Side-chain chemistry of a minibinder against Capnocytophaga Mur ligase

A binder at this site on Capnocytophaga Mur ligase faces a mixed chemical problem: nonpolar side chains lie among charged ones, beside a glycine-containing loop that offers mostly backbone. Burying nonpolar surface is favorable, but stripping water from polar groups is costly unless they find partners.

Target sequence: MNIHFIVAPSTHLRPLMKELSSKHHITTLPEEMTSNTDCVVVDPHLSEHHPDLLQAQQLGLKLLSPAEFLYEYFKDKTRVVIAGEKGRQEVLARVLHTMAFYNKPLSYCLQQPIIGQQVHLEDTEFVLIEADAQSAALRPIVALITDIATTDSRDTYNAFISAITKGGILIYNEEDTSLSSIVEANENPIRKMEYHTPDFETHNDEIYLITPEGDLPLGKLSAASIGYIEAAKWVCQNMAIDEADFYEAMADYHL

Starting binder, 85 residues: SRDWIEDLFKELFPDIYRRGLIARFRRNIPRDDLKETYEVRARASEDDEDFQRFADEALDFLDDVDDGDDFDDELEDFFEDYRRR

A model of the two together, with the target as the first chain:
């Protein structure tokens, strides 16, 4: 494919562009945009008067936001989308660790490096995508929301939830009462899977997670981090990692 | 493991599965969570009469079955009986 990017020099999309360039023709300079360009990926924060955007419109080219592009590119994959302002990176780190611990191949597209590469693409069933609630166009199949960003409206989260593929899954933090209200009111026919902080004990400032198979030592963690472990467990279960295997990987996990 | 159940869905309802309209099964899902899953899948697949009949039969089965040690075996028997028809 011939894919043109209209993005800021400091865009977080550059690792994605590099990974795509192994199989596709990636261009960024205005003179490289021709009638043979298959699509143009446009930073949604650019001015509607940006010269390169006007040129793409004059050529009649297909314009996509980054989220719209990722949906089309990963259309045949199970899109596992992690959103939330405070917790998504803790969840992503634990999911990535768990998949690596069991040598499970995983495609991922992150907004920053967490454990090694920011973007990795291969022929896998699942793709793990770091996103925010503005990314409804991703059309998640499995979605996690850990909390509501203070800068986002209720309508933003409602649009994100409504865009989840019908029959899909939303994992959400029931302890965020505003989030719970939005999720419960939304009528999208999806599986709504609430999570909360699991039972734990504290001994000498160390956390022990209470599980059916015994106590799991997790070291020194904040209460919020214990909730993110529960969220990561549900994400991993929807990626074919059972609870016992997840807890074994968590016993090996280091910050 | 319930991986064979997902393979059976791919066989019986390939269009629904290919579109990503139906969430993947979790291993060791409790009976009540499985009921909610099929209720959601039925709402997501309103235009598929064959799936609607399957969902009705599956929900009737899940209403009658005990969520005990034999649940996985009874669930397997339900799917095998359905596949043979």
């Amino acid at each position: 494919m011939n894919i043109h990017f209209i993005v800021a020099p400091s865009t977080h999309l550059r690792p994605l562009m590099k990974e795509l360039s192994s199989k596709h023709h990636i261009t960024t300079l205005p003179e490289e945009m021709t009638s043979n360009t298959d699509c143009v990926v446009v930073d949604p924060h650019l001015s509607e008067h940006h010269p390169d955007l006007l040129q793409a419109q004059q050529l009649g080219l297909k314009l996509l936001s980054p989220a719209e592009f990722l949906y089309e590119y990963f259309k045949d994959k199970t899109r596992v989308v992690i959103a939330g302002e405070k917790g998504r990176q803790e969840v992503l780190a634990r999911v990535l660790h768990t998949m690596a611990f069991y040598n499970k191949p995983l495609s991922y597209c992150l907004q920053q490096p967490i454990i090694g590469q920011q973007v990795h693409l291969e022929d896998t069933e699942f793709v793990l995508i770091e996103a925010d609630a503005q990314s409804a166009a991703l059309r998640p199949i499995v979605a996690l929301i850990t909390d509501i960003a203070t800068t986002d409206s209720r309508d933003t989260y409602n649009a994100f939830i409504s865009a989840i593929t019908k029959g899909g899954i939303l994992i959400y933090n029931e302890e965020d009462t505003s989030l719970s209200s939005i999720v419960e009111a939304n009528e999208n026919p999806i599986r709504k899977m609430e999570y909360h902080t699991p039972d734990f004990e504290t001994h000498n400032d160390e956390i022990y997670l209470i599980t059916p198979e015994g106590d799991l030592p997790l070291g020194k963690l904040s209460a919020a981090s214990i909730g993110y472990i529960e969220a990561a467990k549900w994400v991993c279960q929807n990626m074919a990692i059972d609870e016992a295997d997840f807890y074994e990987a968590m016993a090996d996990y280091h910050l | 493991s319930r991986d064979w159940i997902e393979d059976l869905f791919k066989e019986l309802f390939p269009d629904i599965y290919r579109r990503g309209l139906i969430a993947r099964f979790r291993r060791n899902i409790p009976r009540d969570d499985l009921k909610e899953t099929y209720e959601v899948r039925a709402r997501a697949s309103e235009d598929d009469e064959d799936f609607q009949r399957f969902a009705d039969e599956a929900l009737d089965f899940l209403d009658d079955v005990d969520d005990g040690d034999d649940f996985d075996d009874e669930l397997e028997d339900f799917f095998e009986d359905y596949r043979r028809r």

Nothing was measured in a laboratory; every structure was predicted, and every outcome was judged from the computed interface. Initially, binder R24 and R27 paired with target carboxylates, while the binder's fourth helix lay against target K166 and P189 through R191. Each candidate was made from, and compared with, the best sequence so far, called the working design.

1. What R41W did to predicted binding was strengthen it. In the binder's fourth helix, R41 had lacked a stable partner, whereas tryptophan lay against target G167 and hydrogen-bonded to its backbone. Glycine leaves its backbone accessible, which plausibly suited a flat ring with an NH donor. The binder also shifted, bringing its A23 against target F126 and its R26 into a salt bridge with target E125. R41W was kept.

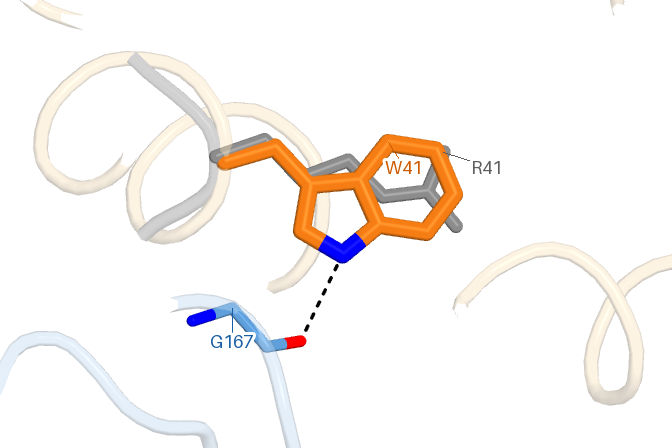
R41W beside target G167, with the old side chain gray, the new one orange and the target blue. Throughout, dashed lines are the polar contacts of just the one model drawn; the description keeps to bonds found in a majority of the models.

2. As I read the prediction, L21P with S45W was a large gain for binding. Both sat in binder loops. L21 had touched target G167, while proline rested on target I141, G168 and I169. Position 45, previously unengaged, now covered that same G167 with tryptophan. Better nonpolar burial and a stiffer loop may both have contributed, but neither mutation was tested alone. Both were carried forward.

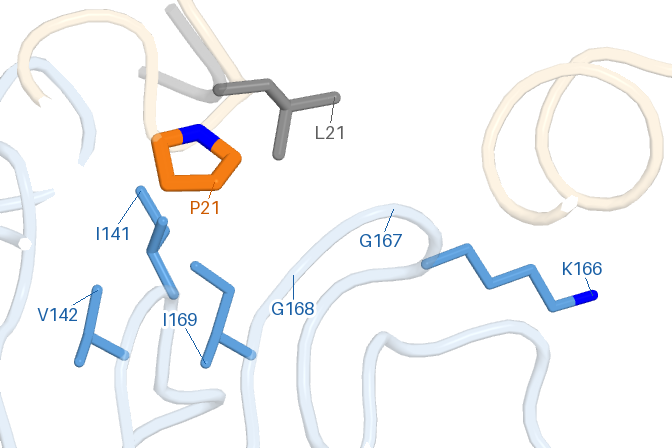
L21P with target I141, V142 and K166 through I169.

3. I22F with R26I left the binder holding the target less tightly in the model. In the binder's third helix, position 22 went from grazing target E125 to contacting target T165, G167 and G168, while position 26 lost its salt bridge to E125. The binder moved, and its P21 and R24 left target I169. The new packing apparently failed to repay these losses, and the pair was dropped.

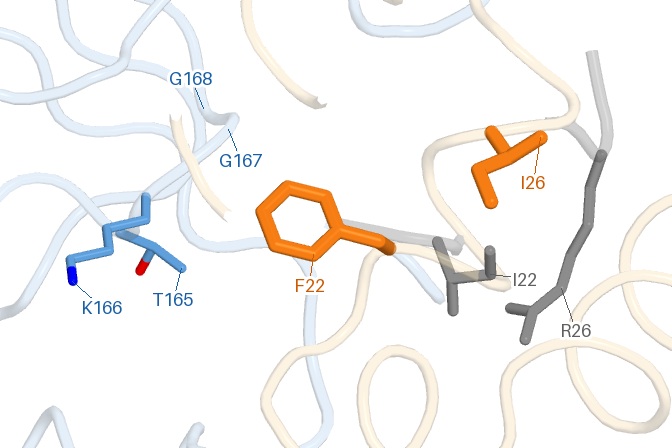
I22F and R26I near target T165 through G168, with the old binder overlaid on the new pose.

4. The binder with A44E was expected to bind far less avidly than the working design. A44, in its fourth helix, had nestled against target K166 and P189; with glutamate, no reliable complex emerged. Despite the nearby lysine, the space was probably too tight for a longer, charged side chain. Alanine stayed.

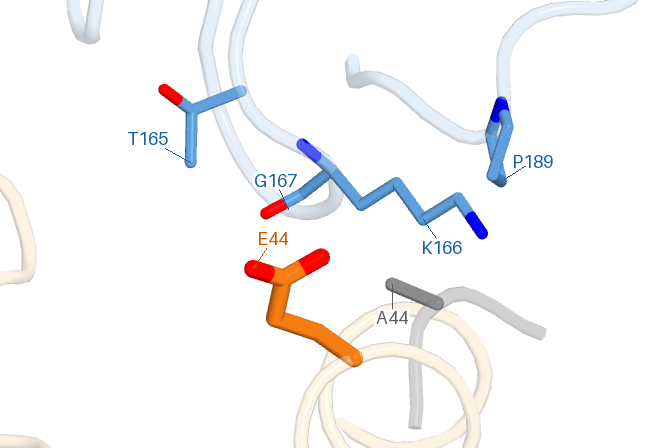
A44E with target T165, K166, G167 and P189.

5. A23F yielded a looser binder, by prediction. The third-helix alanine had touched target F126, and phenylalanine kept that contact while also reaching target T78 and N238. These added contacts did not explain the decline, a reminder that touching more surface need not mean fitting better. A23 was retained.

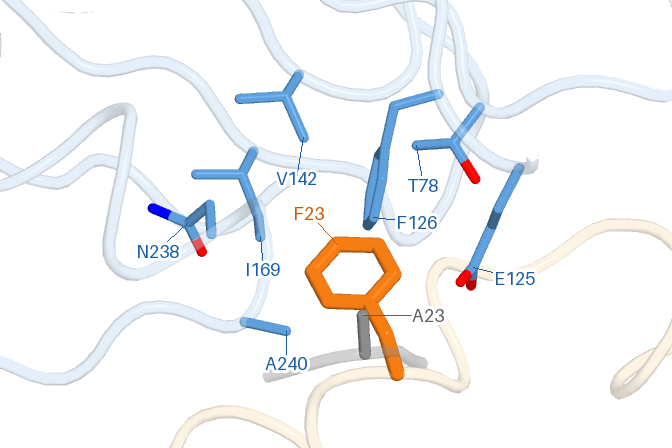
A23F among target residues including T78, F126 and N238.

6. With the working design as the baseline, R26L lowered predicted affinity. Binder R26 had paired with target E125 and leaned on target A240; leucine held neither, and the binder shifted. Together with candidate 3, this suggested that a shorter, uncharged side chain could not replace arginine here. The mutation was set aside.

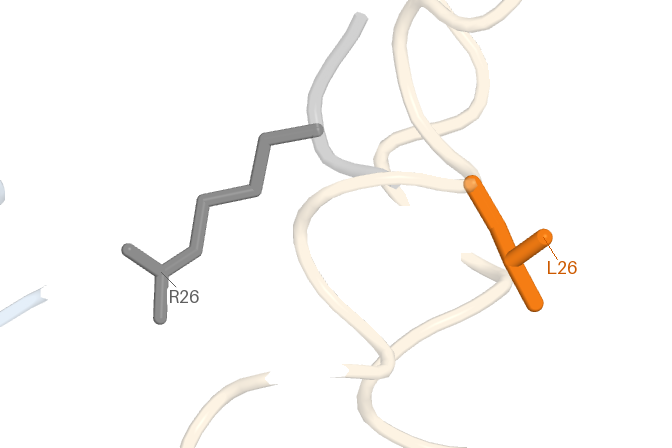
R26L, with the old binder overlaid on the new pose and no target residue near enough to draw.

7. What V40H did to modelled binding was weaken it severely. Valine in the binder's fourth helix had fitted against target P189, I190 and R191, but the histidine variant could not be placed with confidence. A larger, polar ring presumably suited this nonpolar seat poorly. V40 remained.

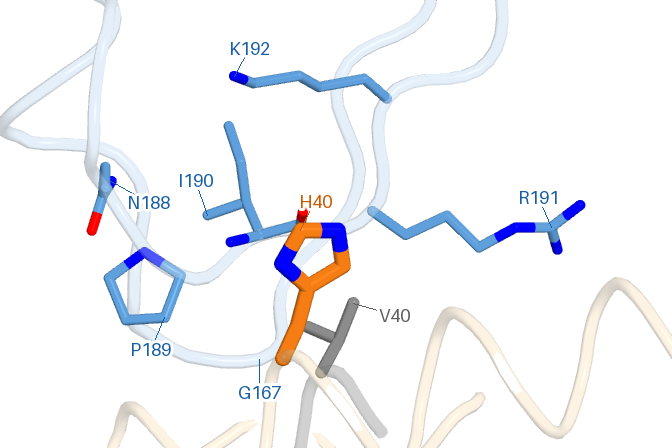
V40H with target G167 and N188 through K192.

8. I read A23S with D33T as a loss for predicted binding. Serine gave up the binder's contact with target F126, and threonine, in the fourth helix, only brushed target R191, where aspartate had formed a salt bridge. Binder R24 also replaced R26 as the partner of target E125. Either mutation could have been responsible, and neither was kept.

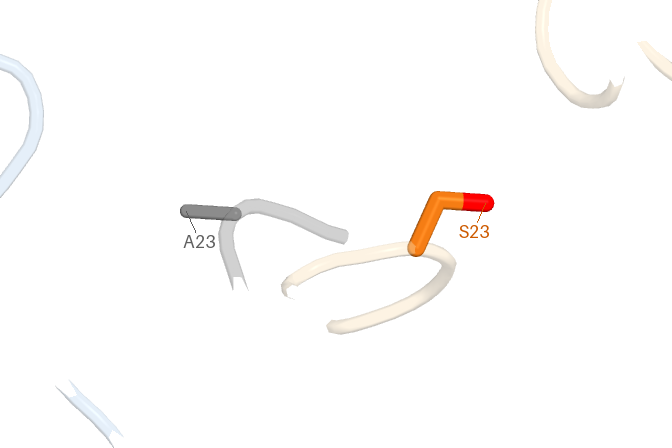
A23S, with the old binder superimposed on the new pose and no target residue within drawing distance.

9. D33K left the binder with a looser predicted grip. Lysine lost the salt bridge to target R191 and found no lasting partner, and the binder shifted, losing contacts at its P21 and A23. Putting a positive charge near the target's arginine was a likely cause. Aspartate was retained.

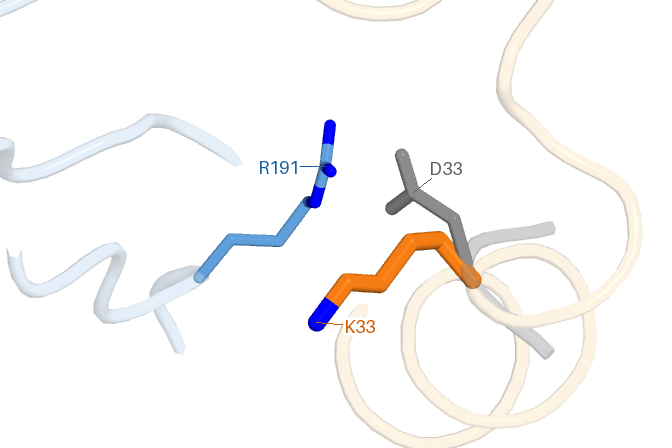
D33K beside target R191.

10. The binder with E36N and V40M was predicted to bind far less avidly than the working design. Binder E36 had formed a salt bridge with target R191, one helical turn from V40, and no dependable arrangement survived their replacement. Lost charge, crowding by the longer methionine, or both could have accounted for this. The pair was discarded.

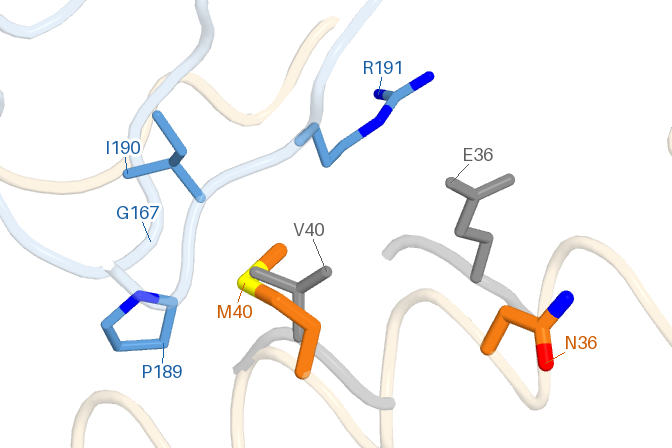
E36N and V40M with target G167, P189, I190 and R191.

11. D33E with W45F yielded a binder computed to be about equivalent to the working design. Glutamate only skimmed target R191, in place of a salt bridge, and phenylalanine lightly touched target K166 and G167, in place of tryptophan's packing. Preserving negative charge and aromatic character may have been enough, although opposing effects could have cancelled. The working design stood.

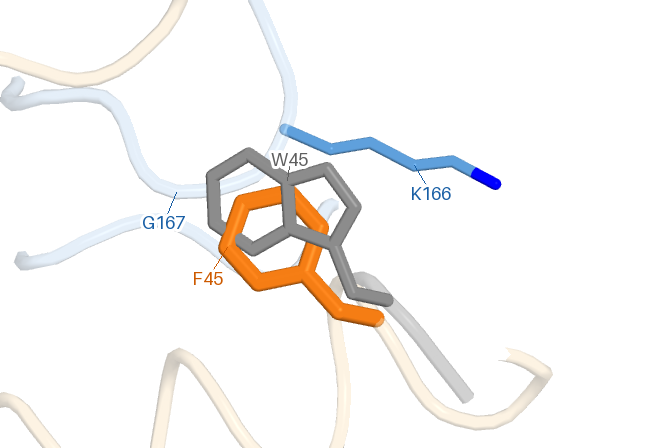
W45F beside target K166 and G167.

12. Relative to the working design, R18W probably lowered predicted affinity. Neither residue at this position in the binder's second helix engaged the target steadily. The pose nevertheless changed, separating binder A23, R24 and R27 from their packing partners, target F126, I169 and D242 respectively. Any harm therefore seemed indirect, and the mutation was not kept.

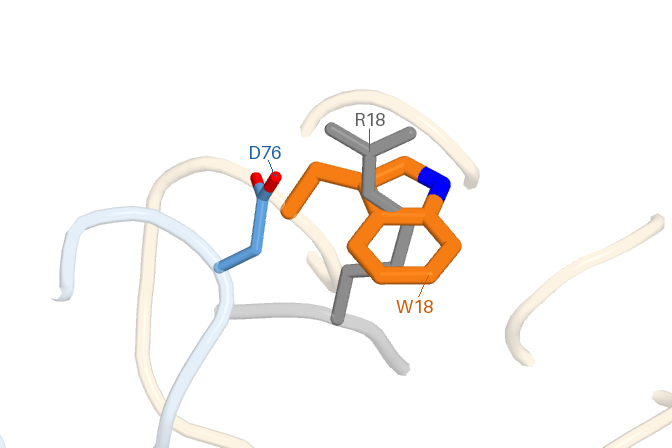
R18W with target D76.

13. What R18N and N28K did together was strengthen predicted binding. Neither binder position 18 nor loop position 28 had a persistent target contact before or after, although binder R27 gained packing against target A240. The contacts offered little explanation, and the credit could not be divided. Both mutations entered the working design.

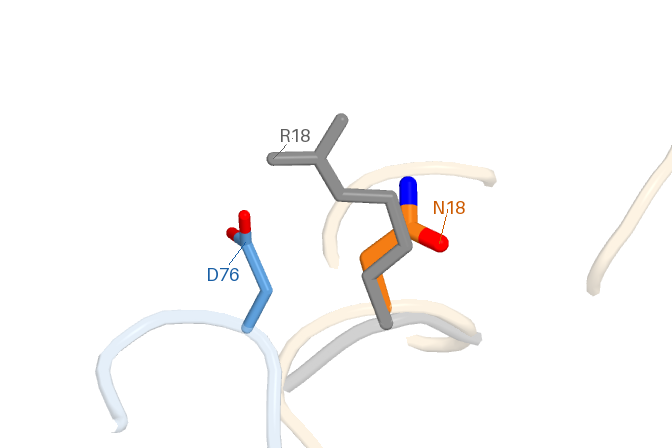
R18N with target D76.

14. As I see it, P21F with V40F was a large loss for modelled binding. Binder P21 had fitted against target I141, G168 and I169, and binder V40 against target P189 through R191. With two phenylalanines, no trustworthy placement was found. Excess bulk at position 40 would agree with candidates 7 and 10, though losing proline may also have mattered. Both were rejected.

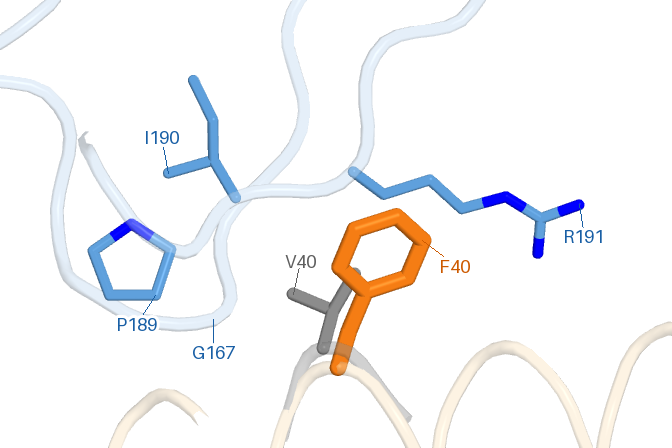
V40F with target G167, P189, I190 and R191.

15. R24Y with E36D left the binder less tightly bound in the prediction. R24, in its third helix, had touched target I169 and hydrogen-bonded to target N238, while sitting near the like charge of target R191. Tyrosine instead hydrogen-bonded to R191 and rested against N238. The shorter binder D36, however, scarcely reached R191, and binder R27 lost contacts too. Any relief of repulsion was apparently outweighed, so neither mutation was adopted.

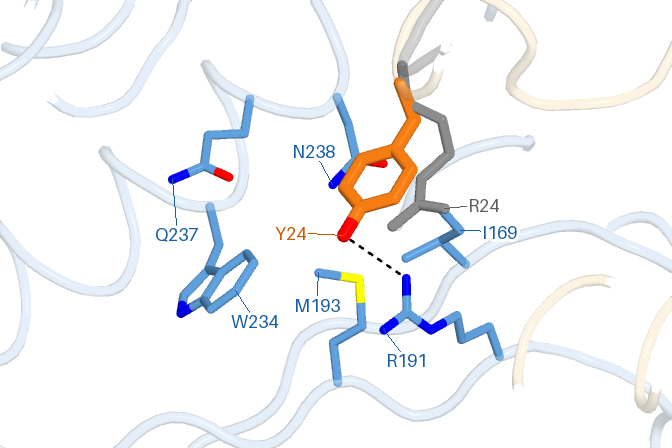
R24Y among target residues including I169, R191 and N238.

The best design overall was candidate 13, which carried R18N, L21P, N28K, R41W and S45W and was predicted to bind far better than the start.

Final sequence: SRDWIEDLFKELFPDIYNRGPIARFRRKIPRDDLKETYEVWARAWEDDEDFQRFADEALDFLDDVDDGDDFDDELEDFFEDYRRR

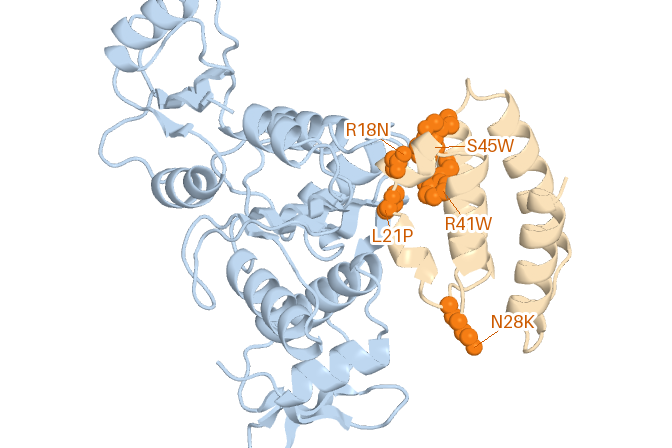
The final complex, with the target pale blue, the binder pale orange and side chains that differ from the start as orange spheres.

For this target, the predictions favored tryptophan at binder position 41 and an aromatic ring at 45, both over target G167, with binder P21 against the neighboring isoleucines. They favored compact nonpolar residues at binder V40 and A44, facing target P189, and at binder A23, facing target F126. Around this packing, they preferred complementary charges: binder R26 for target E125, and binder E36 plus an acidic residue at 33 for target R191. Binder R24 and R27 supplied hydrogen bonds to target N238 and Q237, though neither was varied alone.

The predictions argued against a nonpolar residue at binder position 26 or a positive charge at 33. Above all, they disfavored enlarging binder position 40 or 44, since every candidate that did so suffered a large computed loss.